# Reading a nanobody interface on a Massilia CheW-like protein

Target, a CheW-like domain-containing protein from Massilia: MRSFDNADPNLTYSAMFAPMRFLRVQALGAELAFDAASLCDLLDLADTHAPVRFGRGLVMFYESRIIPLVDYRSPPSRGTALTGAQLVIAQVQRRRFALVVDCIKEQVSVDYAEICVPERALADWCPAYLVGCIWREGSEVYLIDLERLLGPAIRTYLNPSK

Starting binder, a 121-residue nanobody: EVQLLESGGGEVQPGGSLRLSCAASGFTFSEVVLSWYRQAPGKQREWVSTILQNGVAYYAESVKGRFTISRDNAKNTLYLQMSSLRAEDTAVYYCAANYTVDPPEDELDYWGQGTLVTVKP

Predicted structure:
């Protein structure tokens, strides 16, 4: 139950420097870390209702709601099939999204002091959702702002002037 | 003018059946997600069922296997077939429509006025 809890809310000065909690995943062709504060659940798609088409995208049923499903797996190294897919459920702007990833790893604590500028940006660009990196096990892990990553999905599903 | 108009409510014995209808006008019916909600006296409104534009349907666990949602896009009408009714199904039933997926309840685009279903104790 404590996976997404802060360390100590009573340390006012230390709260400015308290470790941030992230979930490591493989997605978008890289090792990423998602801010745990925005995460609601981790699932295997095999344990949920099958996704269905909704406009140009996919949706799925999750906890009495129909939520968008966004696929961040790395084609072409993966097929387009969703069988056996791993899902991260995130909540941004009062809406939930199912993020399909290649692999869910462990949750980590990140100190501000270990955050660095990425040396190898994703796919030769530095997208707005990339906010830093850390090093783990000899490789870069890219820190991701989920609200920025999900910006296109938010505009697609929530903008009435489509 | 947008309208969602529920009908088919009434009194029924336990174990009985009712069919609710929701007639829609003033918008493109085939483009919306349609839902039923209900509110019992003194309780919060609760989700009952949702049907997507393509006919795929979902149900609250409390009604699964007893209620069937359907839509007739040619008649601009949403239905809820209720069977094996129980006292706890007593509520005002509302239809709702929205264009987006997973809106907070206060952001649903259109609501009906409700129809009362009473299951006698």
């Amino acid at each position: 139950m404590r996976s997404f809890d802060n360390a100590d809310p009573n340390l006012t000065y230390s709260a400015m420097f308290a470790p941030m909690r992230f979930l490591r995943v493989q997605a978008l062709g890289a090792e990423l870390a998602f801010d745990a504060a925005s995460l609601c659940d981790l699932l295997d798609l095999a344990d949920t209702h099958a996704p269905v088409r909704f406009g140009r995208g996919l949706v799925m049923f999750y906890e009495s709601r129909i939520i968008p499903l966004v696929d961040y797996r790395s084609p072409p190294s993966r097929g387009t099939a969703l069988t056996g897919a791993q899902l991260v459920i995130a909540q941004v702007q009062r809406r939930r999204f199912a993020l399909v990833v290649d692999c869910i790893k462990e949750q980590v604590s990140v100190d501000y002091a270990e955050i660095c500028v990425p040396e190898r940006a994703l796919a030769d660009w530095c997208p707005a959702y990339l906010v830093g990196c850390i090093w783990r096990e000899g490789s870069e892990v890219y820190l991701i702002d989920l609200e920025r990553l999900l910006g296109p999905a938010i505009r697609t599903y929530l903008n009435p002037s489509k | 003018e947008v309208q969602l108009l529920e009908s088919g409510g009434g009194e029924v014995q336990p174990g009985g059946s009712l069919r609710l209808s929701c007639a829609a006008s003033g918008f493109t019916f085939s483009e919306v997600v349609l839902s039923w909600y209900r509110q019992a006296p003194g309780k919060q409104r609760e989700w009952v069922s949702t049907i997507l534009q393509n006919g795929v349907a979902y149900y609250a666990e409390s009604v699964k296997g007893r209620f069937t949602i359907s839509r007739d896009n040619a008649k601009n009408t949403l239905y809820l077939q209720m069977s094996s009714l129980r006292a706890e199904d007593t509520a005002v039933y509302y239809c709702a429509a929205n264009y987006t997926v997973d809106p907070p309840e206060d952001e649903l685009d259109y609501w009906g006025q409700g129809t009362l279903v009473t299951v006698k104790p």

The target site has a hydrophobic part, made of strand residues Val52, Phe54, Val59, Phe61 and Ile66 with helical Tyr157 and Leu158, and a positively charged part, made of Arg65, Arg94, Arg95 and Arg96. The nanobody meets it mainly through its CDR2 and CDR3 loops.

All structures and outcomes here are computed predictions, untested by experiment. Numbering is sequential along each chain. Each trial changes binder residues in the parent, the best design so far.

## Trial 1: p.Thr100Gly and p.Glu105Ile

Problem: What's the likely effect of these CDR3 changes?

Solution: Likely a gain in binding, and the variant becomes the parent. Thr100 lay against target Tyr157 and Leu158, whereas glycine only grazes target Phe54. Ile105 makes no lasting contact. Binder Thr50 gains target Ile66, while Asp102 loses its salt bridge to target Arg96. Glycine's flexibility may help the loop settle, though neither change is tested alone.

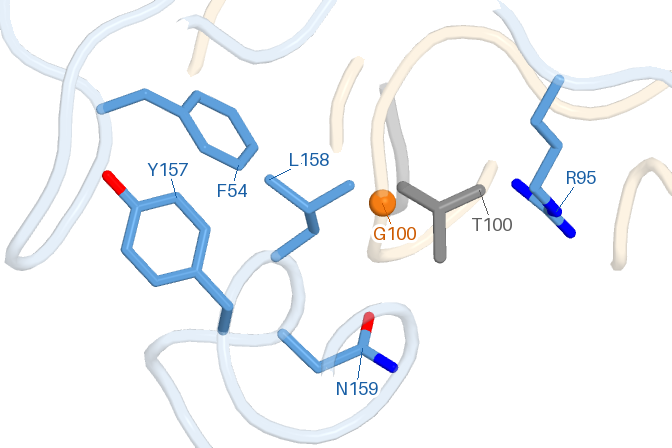
p.Thr100Gly, old side chain gray and new orange, with target Phe54, Tyr157 and Leu158 in blue. Each close-up shows one of several predicted models, with close polar atoms joined by dashes; the discussion ignores those that don't recur across predictions.

## Trial 2: p.Glu31Asp and p.Gln53Thr

Problem: Is this variant an improvement or a regression over the parent?

Solution: A predicted regression, so the parent stays. In CDR2, Gln53 rested on target Phe54, which the shorter threonine hardly reaches. In CDR1, Asp31 only brushes target Ser161. Reduced cover of the aromatic ring is a plausible cost.

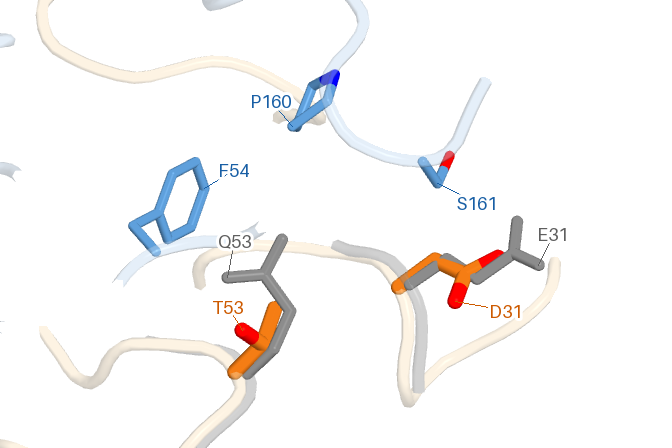
p.Gln53Thr and p.Glu31Asp with target Phe54, Pro160 and Ser161.

## Trial 3: p.Tyr99Gln and p.Pro103Tyr

Problem: Would the nanobody bind better or worse after these CDR3 changes?

Solution: Worse, by prediction. Tyr99 leaned on target Lys162, while glutamine merely skims target Pro160. Tyr103 settles against target Arg95, but neighbouring binder Pro104 loses that residue, so the new ring may simply displace an existing contact.

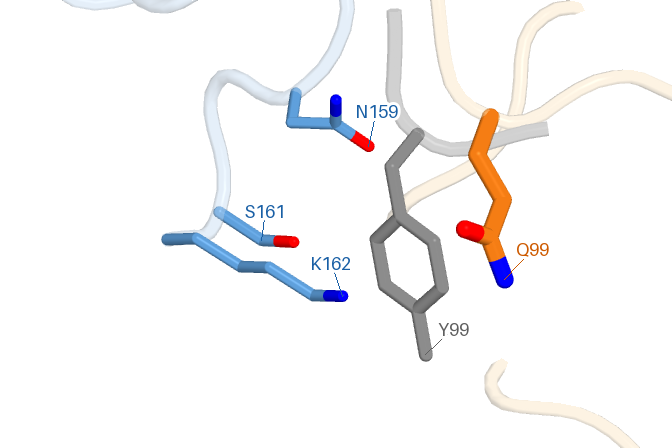
p.Tyr99Gln with target Asn159, Ser161 and Lys162.

## Trial 4: p.Glu31Asp and p.Asn98Ser

Problem: What's the likely effect of this CDR1 and CDR3 pair?

Solution: A predicted gain in binding, and both changes carry forward. Neither position holds a steady target contact before or after, so contacts do not explain it. Asp31 also appeared in the unsuccessful second trial, a reminder that a pair's outcome cannot be assigned to each member.

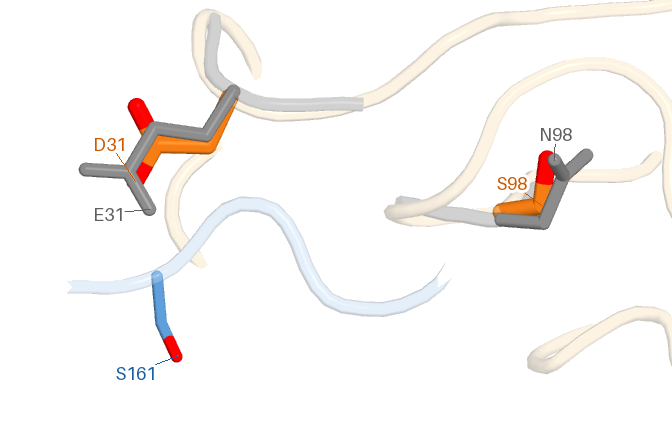
p.Glu31Asp and p.Asn98Ser with target Ser161.

## Trial 5: p.Gly100Ala and p.Asp102Thr

Problem: Is this CDR3 variant an improvement or a regression?

Solution: A large predicted regression. Asp102 formed a salt bridge with target Arg65 and a hydrogen bond to the backbone of target Ile66; neutral threonine only grazes target Arg95. Ala100 meets target Phe54, binder Val101 loses it, and the pose shifts. Lost charge and added bulk could both contribute.

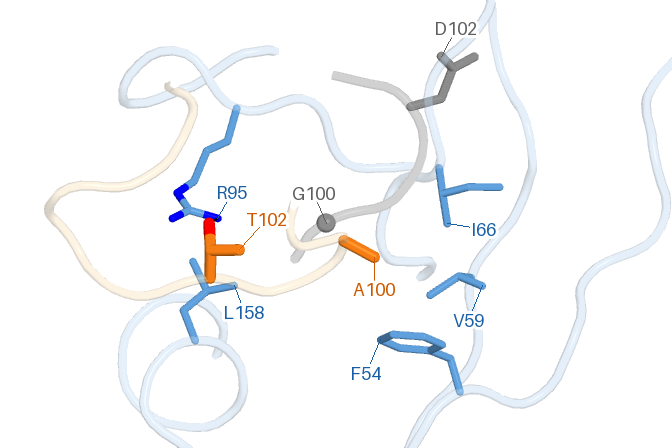
p.Gly100Ala and p.Asp102Thr with target Phe54, Ile66 and Arg95, the old binder overlaid on the new pose.

## Trial 6: p.Tyr58Phe and p.Pro104Ile

Problem: Would binding be better or worse with this pair?

Solution: Predicted to be far worse, with no reliable placement of the binder. In the parent, CDR2's Tyr58 lies against target Phe61 and Ile66, and CDR3's Pro104 against target Arg94 and Arg95. The tyrosine hydroxyl, proline's restraint of the loop, or both may matter.

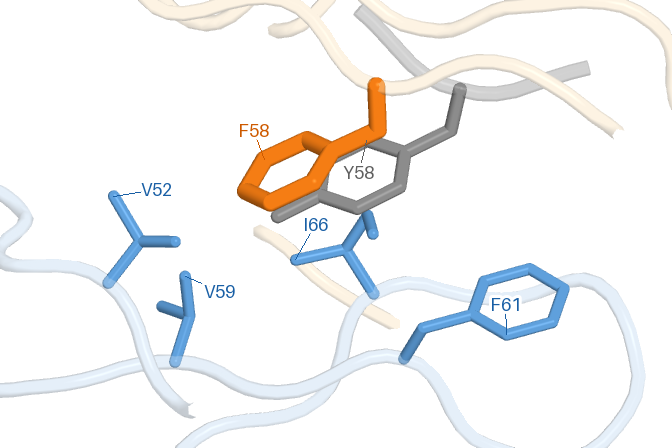
p.Tyr58Phe with target Val52, Phe61 and Ile66.

## Trial 7: p.Tyr58Ile and p.Tyr99Leu

Problem: What's the likely effect of making these tyrosines aliphatic?

Solution: A large expected loss in binding, and no dependable pose emerges. Isoleucine cannot offer Tyr58's flat ring to target Phe61 and Ile66. Tyr99 only brushed target Phe54, Leu158 and Pro160, so position 58 is the likelier cause, though this is not isolated.

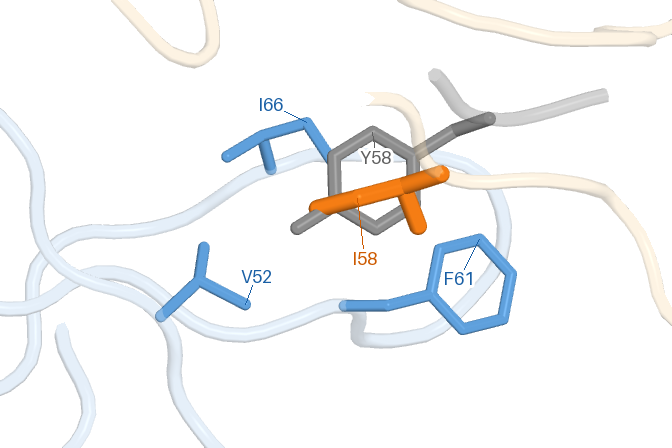
p.Tyr58Ile with target Val52, Phe61 and Ile66.

## Trial 8: p.Val33Ile and p.Gly100Val

Problem: Are these larger side chains an improvement or a regression?

Solution: A large computed regression. In CDR1, Ile33 keeps valine's contact with target Phe54. Val100 now presses on target Tyr157 and Leu158, but binder Val101 loses its backbone hydrogen bond to that tyrosine. A branched side chain at 100 may hold the backbones apart.

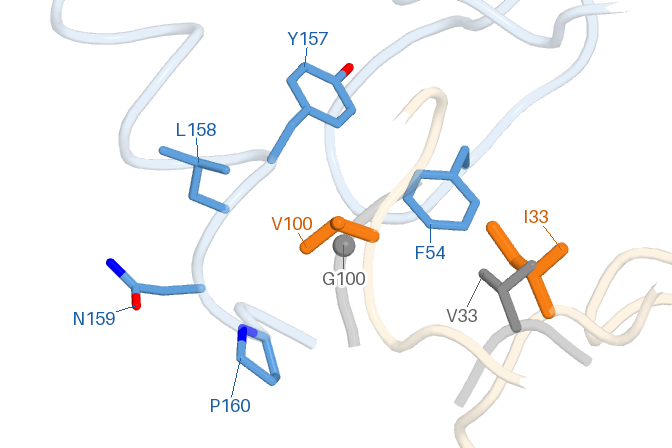
p.Gly100Val and p.Val33Ile with target Phe54, Tyr157 and Leu158.

## Trial 9: p.Val33Tyr and p.Glu107Gln

Problem: Would the nanobody bind better or worse after these changes?

Solution: Much worse, as modelled. CDR3's Glu107 formed salt bridges with target Arg94 and Arg95, which glutamine, similar in shape but uncharged, scarcely touches. Tyr33 stays on target Phe54, but binder Thr50, Asn54 and Val56 lose contacts, so its bulk may also disturb CDR2.

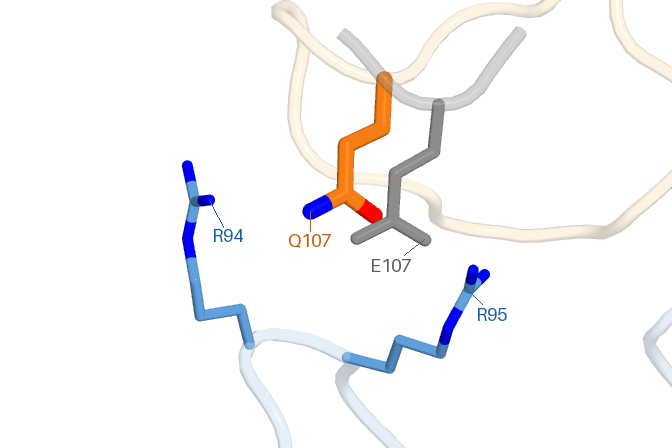
p.Glu107Gln with target Arg94 and Arg95.

## Trial 10: p.Asp102Tyr and p.Glu107Tyr

Problem: What's the likely effect of these tyrosines in CDR3?

Solution: A large predicted loss in binding, with the binder's position left uncertain. The carboxylates that paired with target Arg65, Arg94 and Arg95 are gone. Aromatic rings can stack on arginine, but here that seems a poor substitute for opposite charge.

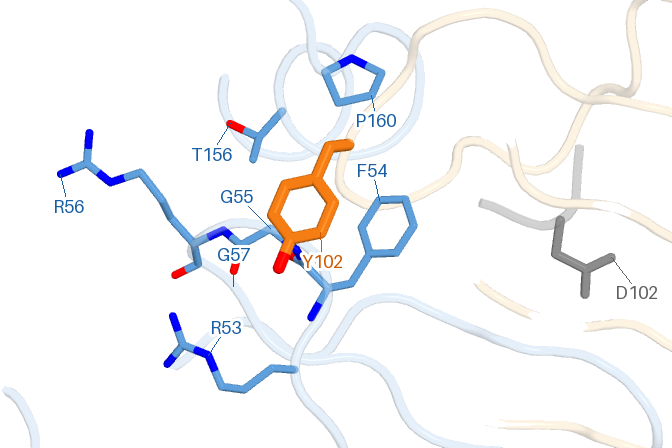
p.Asp102Tyr, overlaid on the parent's pose, with target Arg53, Phe54 and Arg56.

## Trial 11: p.Val56Ala and p.Asp102Asn

Problem: In terms of binding, is this an improvement or a regression?

Solution: A large modelled regression. Asn102 hydrogen-bonds to the target backbone at Ile66 and Arg96 but cannot keep the salt bridge to target Arg65. In CDR2, Ala56 hardly reaches target Val52, where valine rested. Because asparagine closely mimics aspartate's shape, charge looks important, although the lost hydrophobic contact may share the blame.

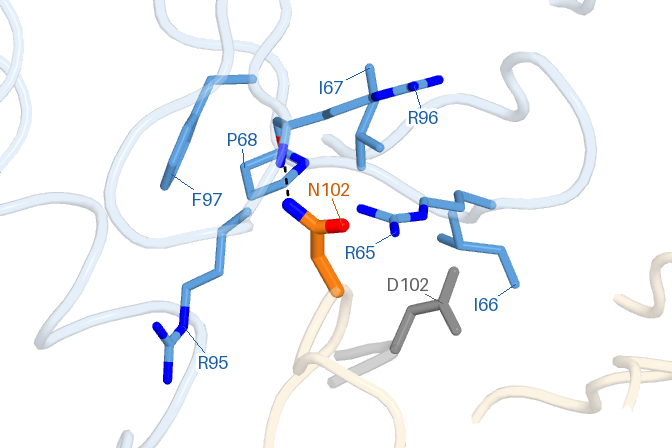
p.Asp102Asn with target Arg65, Ile66, Arg95 and Arg96.

## Trial 12: p.Asp102Lys and p.Asp106Pro

Problem: Would binding be better or worse after these CDR3 changes?

Solution: Far worse, by prediction, and no trustworthy pose results. The aspartates paired with target Arg65 and Arg94, respectively. Lysine would probably be repelled by this basic surface, while proline removes a negative charge and may bend the loop unfavorably.

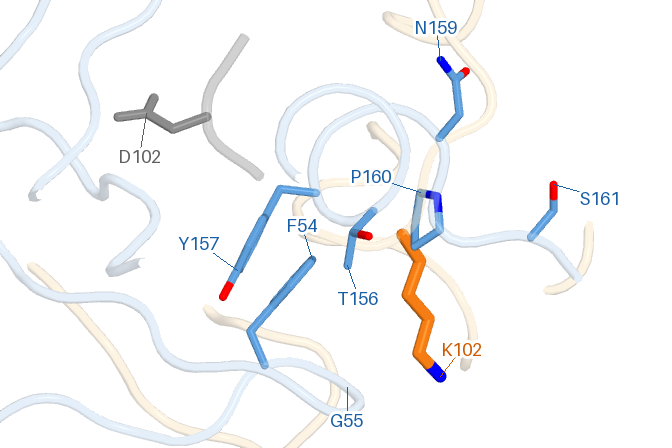
p.Asp102Lys, overlaid on the parent's pose, with target Phe54, Tyr157 and Pro160.

## Trial 13: p.Pro103Val and p.Leu108Ile

Problem: What's the likely effect of these branched residues in CDR3?

Solution: A computed gain in binding, making this the new parent. Val103 only skims target Arg95 and Leu158, much as proline skimmed target Arg65 and Arg95, and position 108 has no steady contact either way. Binder Asp102, however, gains backbone pairing with target Ile66, contact with target Ile67 and a hydrogen bond to the backbone of target Arg96. The benefit may be indirect, through a better-seated loop.

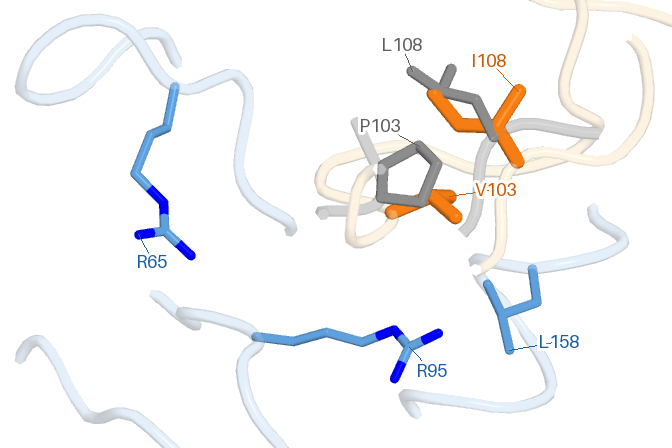
p.Pro103Val and p.Leu108Ile with target Arg65, Arg95 and Leu158.

## Trial 14: p.Val101Ala and p.Val103Asp

Problem: Is this CDR3 pair an improvement or a regression?

Solution: A large predicted regression. Val101 nestled among target Phe54, Val59, Ile66, Pro68 and Tyr157, of which alanine retains only Phe54. Asp103 gains a salt bridge with target Arg95, but that apparently cannot make up for an underfilled hydrophobic pocket.

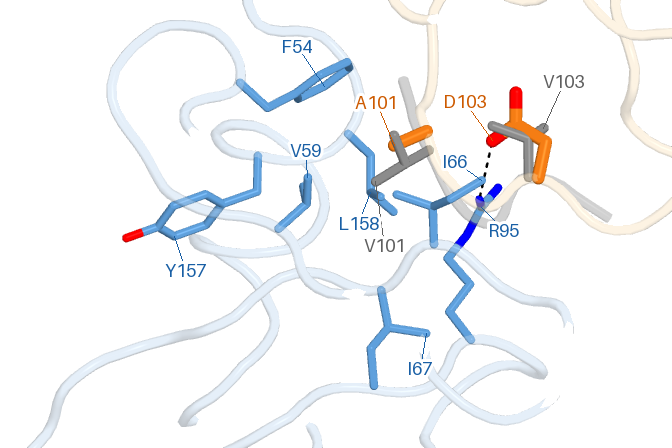
p.Val101Ala and p.Val103Asp with target Phe54, Val59, Ile66, Arg95 and Tyr157.

## Trial 15: p.Asp102Tyr and p.Asp106Asn

Problem: Would the nanobody bind better or worse with these replacements?

Solution: Expected to be much worse, and the complex cannot be modelled with confidence. Neither neutral side chain can form the parent's salt bridges to target Arg65 and Arg94, which again suggests that this stretch of CDR3 needs its acids.

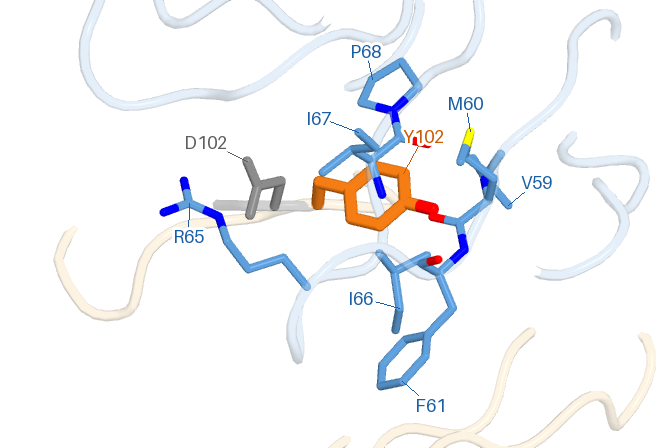
p.Asp102Tyr, overlaid on the parent's pose, with target Phe61, Arg65 and Ile66.

## Trial 16: p.Thr50Val and p.Tyr58Trp

Problem: What's the likely effect of these CDR2 changes?

Solution: A large predicted loss in binding. Val50 sits on target Ile66 as threonine did, and Trp58 keeps target Phe61 and Ile66 while adding target Val52. The contacts do not explain the loss, but they show that more hydrophobic contact is no guarantee of improvement.

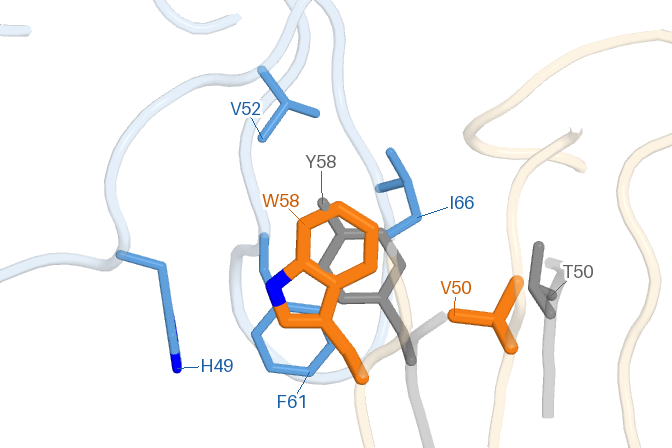
p.Tyr58Trp and p.Thr50Val with target Val52, Phe61 and Ile66.

## Trial 17: p.Asn54Tyr and p.Asp106Leu

Problem: Is this variant an improvement or a regression over the parent?

Solution: A large computed regression. CDR2's Asn54 hydrogen-bonded to the backbone of target Arg53, and Asp106 paired with target Arg94. Neither replacement finds a steady partner, and binder Gly100 loses its backbone bond to target Leu158. Losing these polar links probably accounts for the decline.

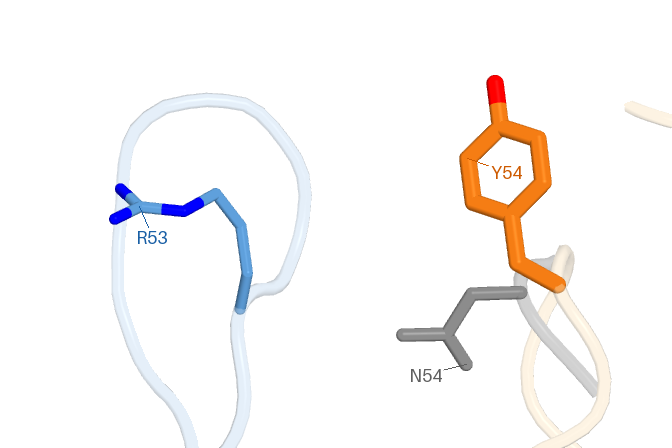
p.Asn54Tyr with target Arg53.

## Trial 18: p.Gln53Tyr and p.Tyr58Val

Problem: Would binding be better or worse after this CDR2 pair?

Solution: Far worse, as modelled. Tyr53 lies on target Phe54, which glutamine only grazed in this parent, and Val58 still meets target Phe61 and Ile66. Yet framework Trp47 loses target Phe61, and binder Gly100 and Val101 lose their backbone bonds to target Leu158 and Tyr157. Changes in CDR2 may thus unseat CDR3.

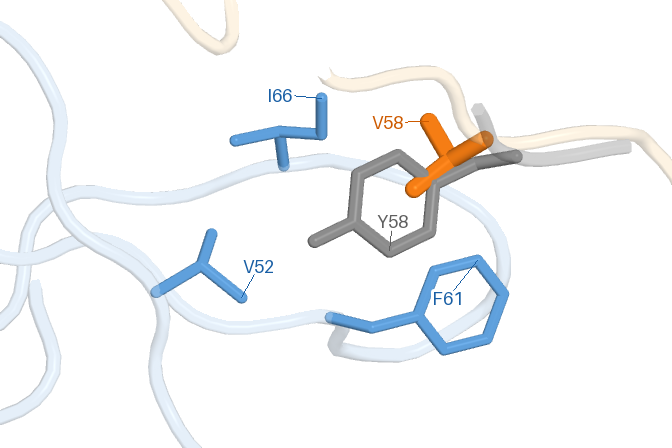
p.Tyr58Val with target Val52, Phe61 and Ile66.

## The resulting design

The best design comes from trial 13 and carries p.Glu31Asp, p.Asn98Ser, p.Thr100Gly, p.Pro103Val, p.Glu105Ile and p.Leu108Ile. It is predicted to bind far better than the start, with a confidently modelled interface.

Final sequence: EVQLLESGGGEVQPGGSLRLSCAASGFTFSDVVLSWYRQAPGKQREWVSTILQNGVAYYAESVKGRFTISRDNAKNTLYLQMSSLRAEDTAVYYCAASYGVDVPIDEIDYWGQGTLVTVKP

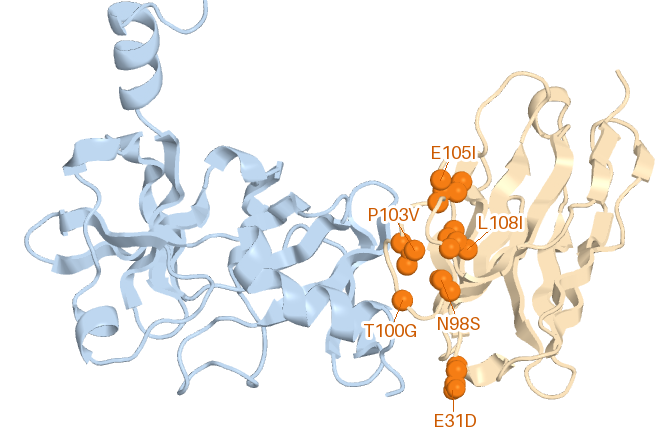
The whole final complex, target pale blue and binder pale orange, with side chains that differ from the start as orange spheres.

## What this target wants from a binder

Because changes came in pairs, preferences at single positions are inferences. The predictions favor a CDR3 that serves both parts of the site. Val101 fills the hydrophobic pocket around target Phe54, Ile66 and Tyr157, and Gly100 appears to let the backbone approach target Leu158. Acids face the target's arginines: Asp102 pairs with Arg65, Asp106 with Arg94, and Glu107 with Arg94 and Arg95, against which binder Pro104 also rests.

Around this core, they favor keeping binder Tyr58 on target Phe61 and Ile66, compact Val33, Thr50 and Val56 on the hydrophobic strands, and Asn54 bonded to the target backbone. They disfavor neutralizing or reversing those interface acids, shrinking position 101, enlarging 33 or 100, and replacing Tyr58, even with another aromatic residue. The predicted gains come from keeping these anchors and adjusting the residues around them.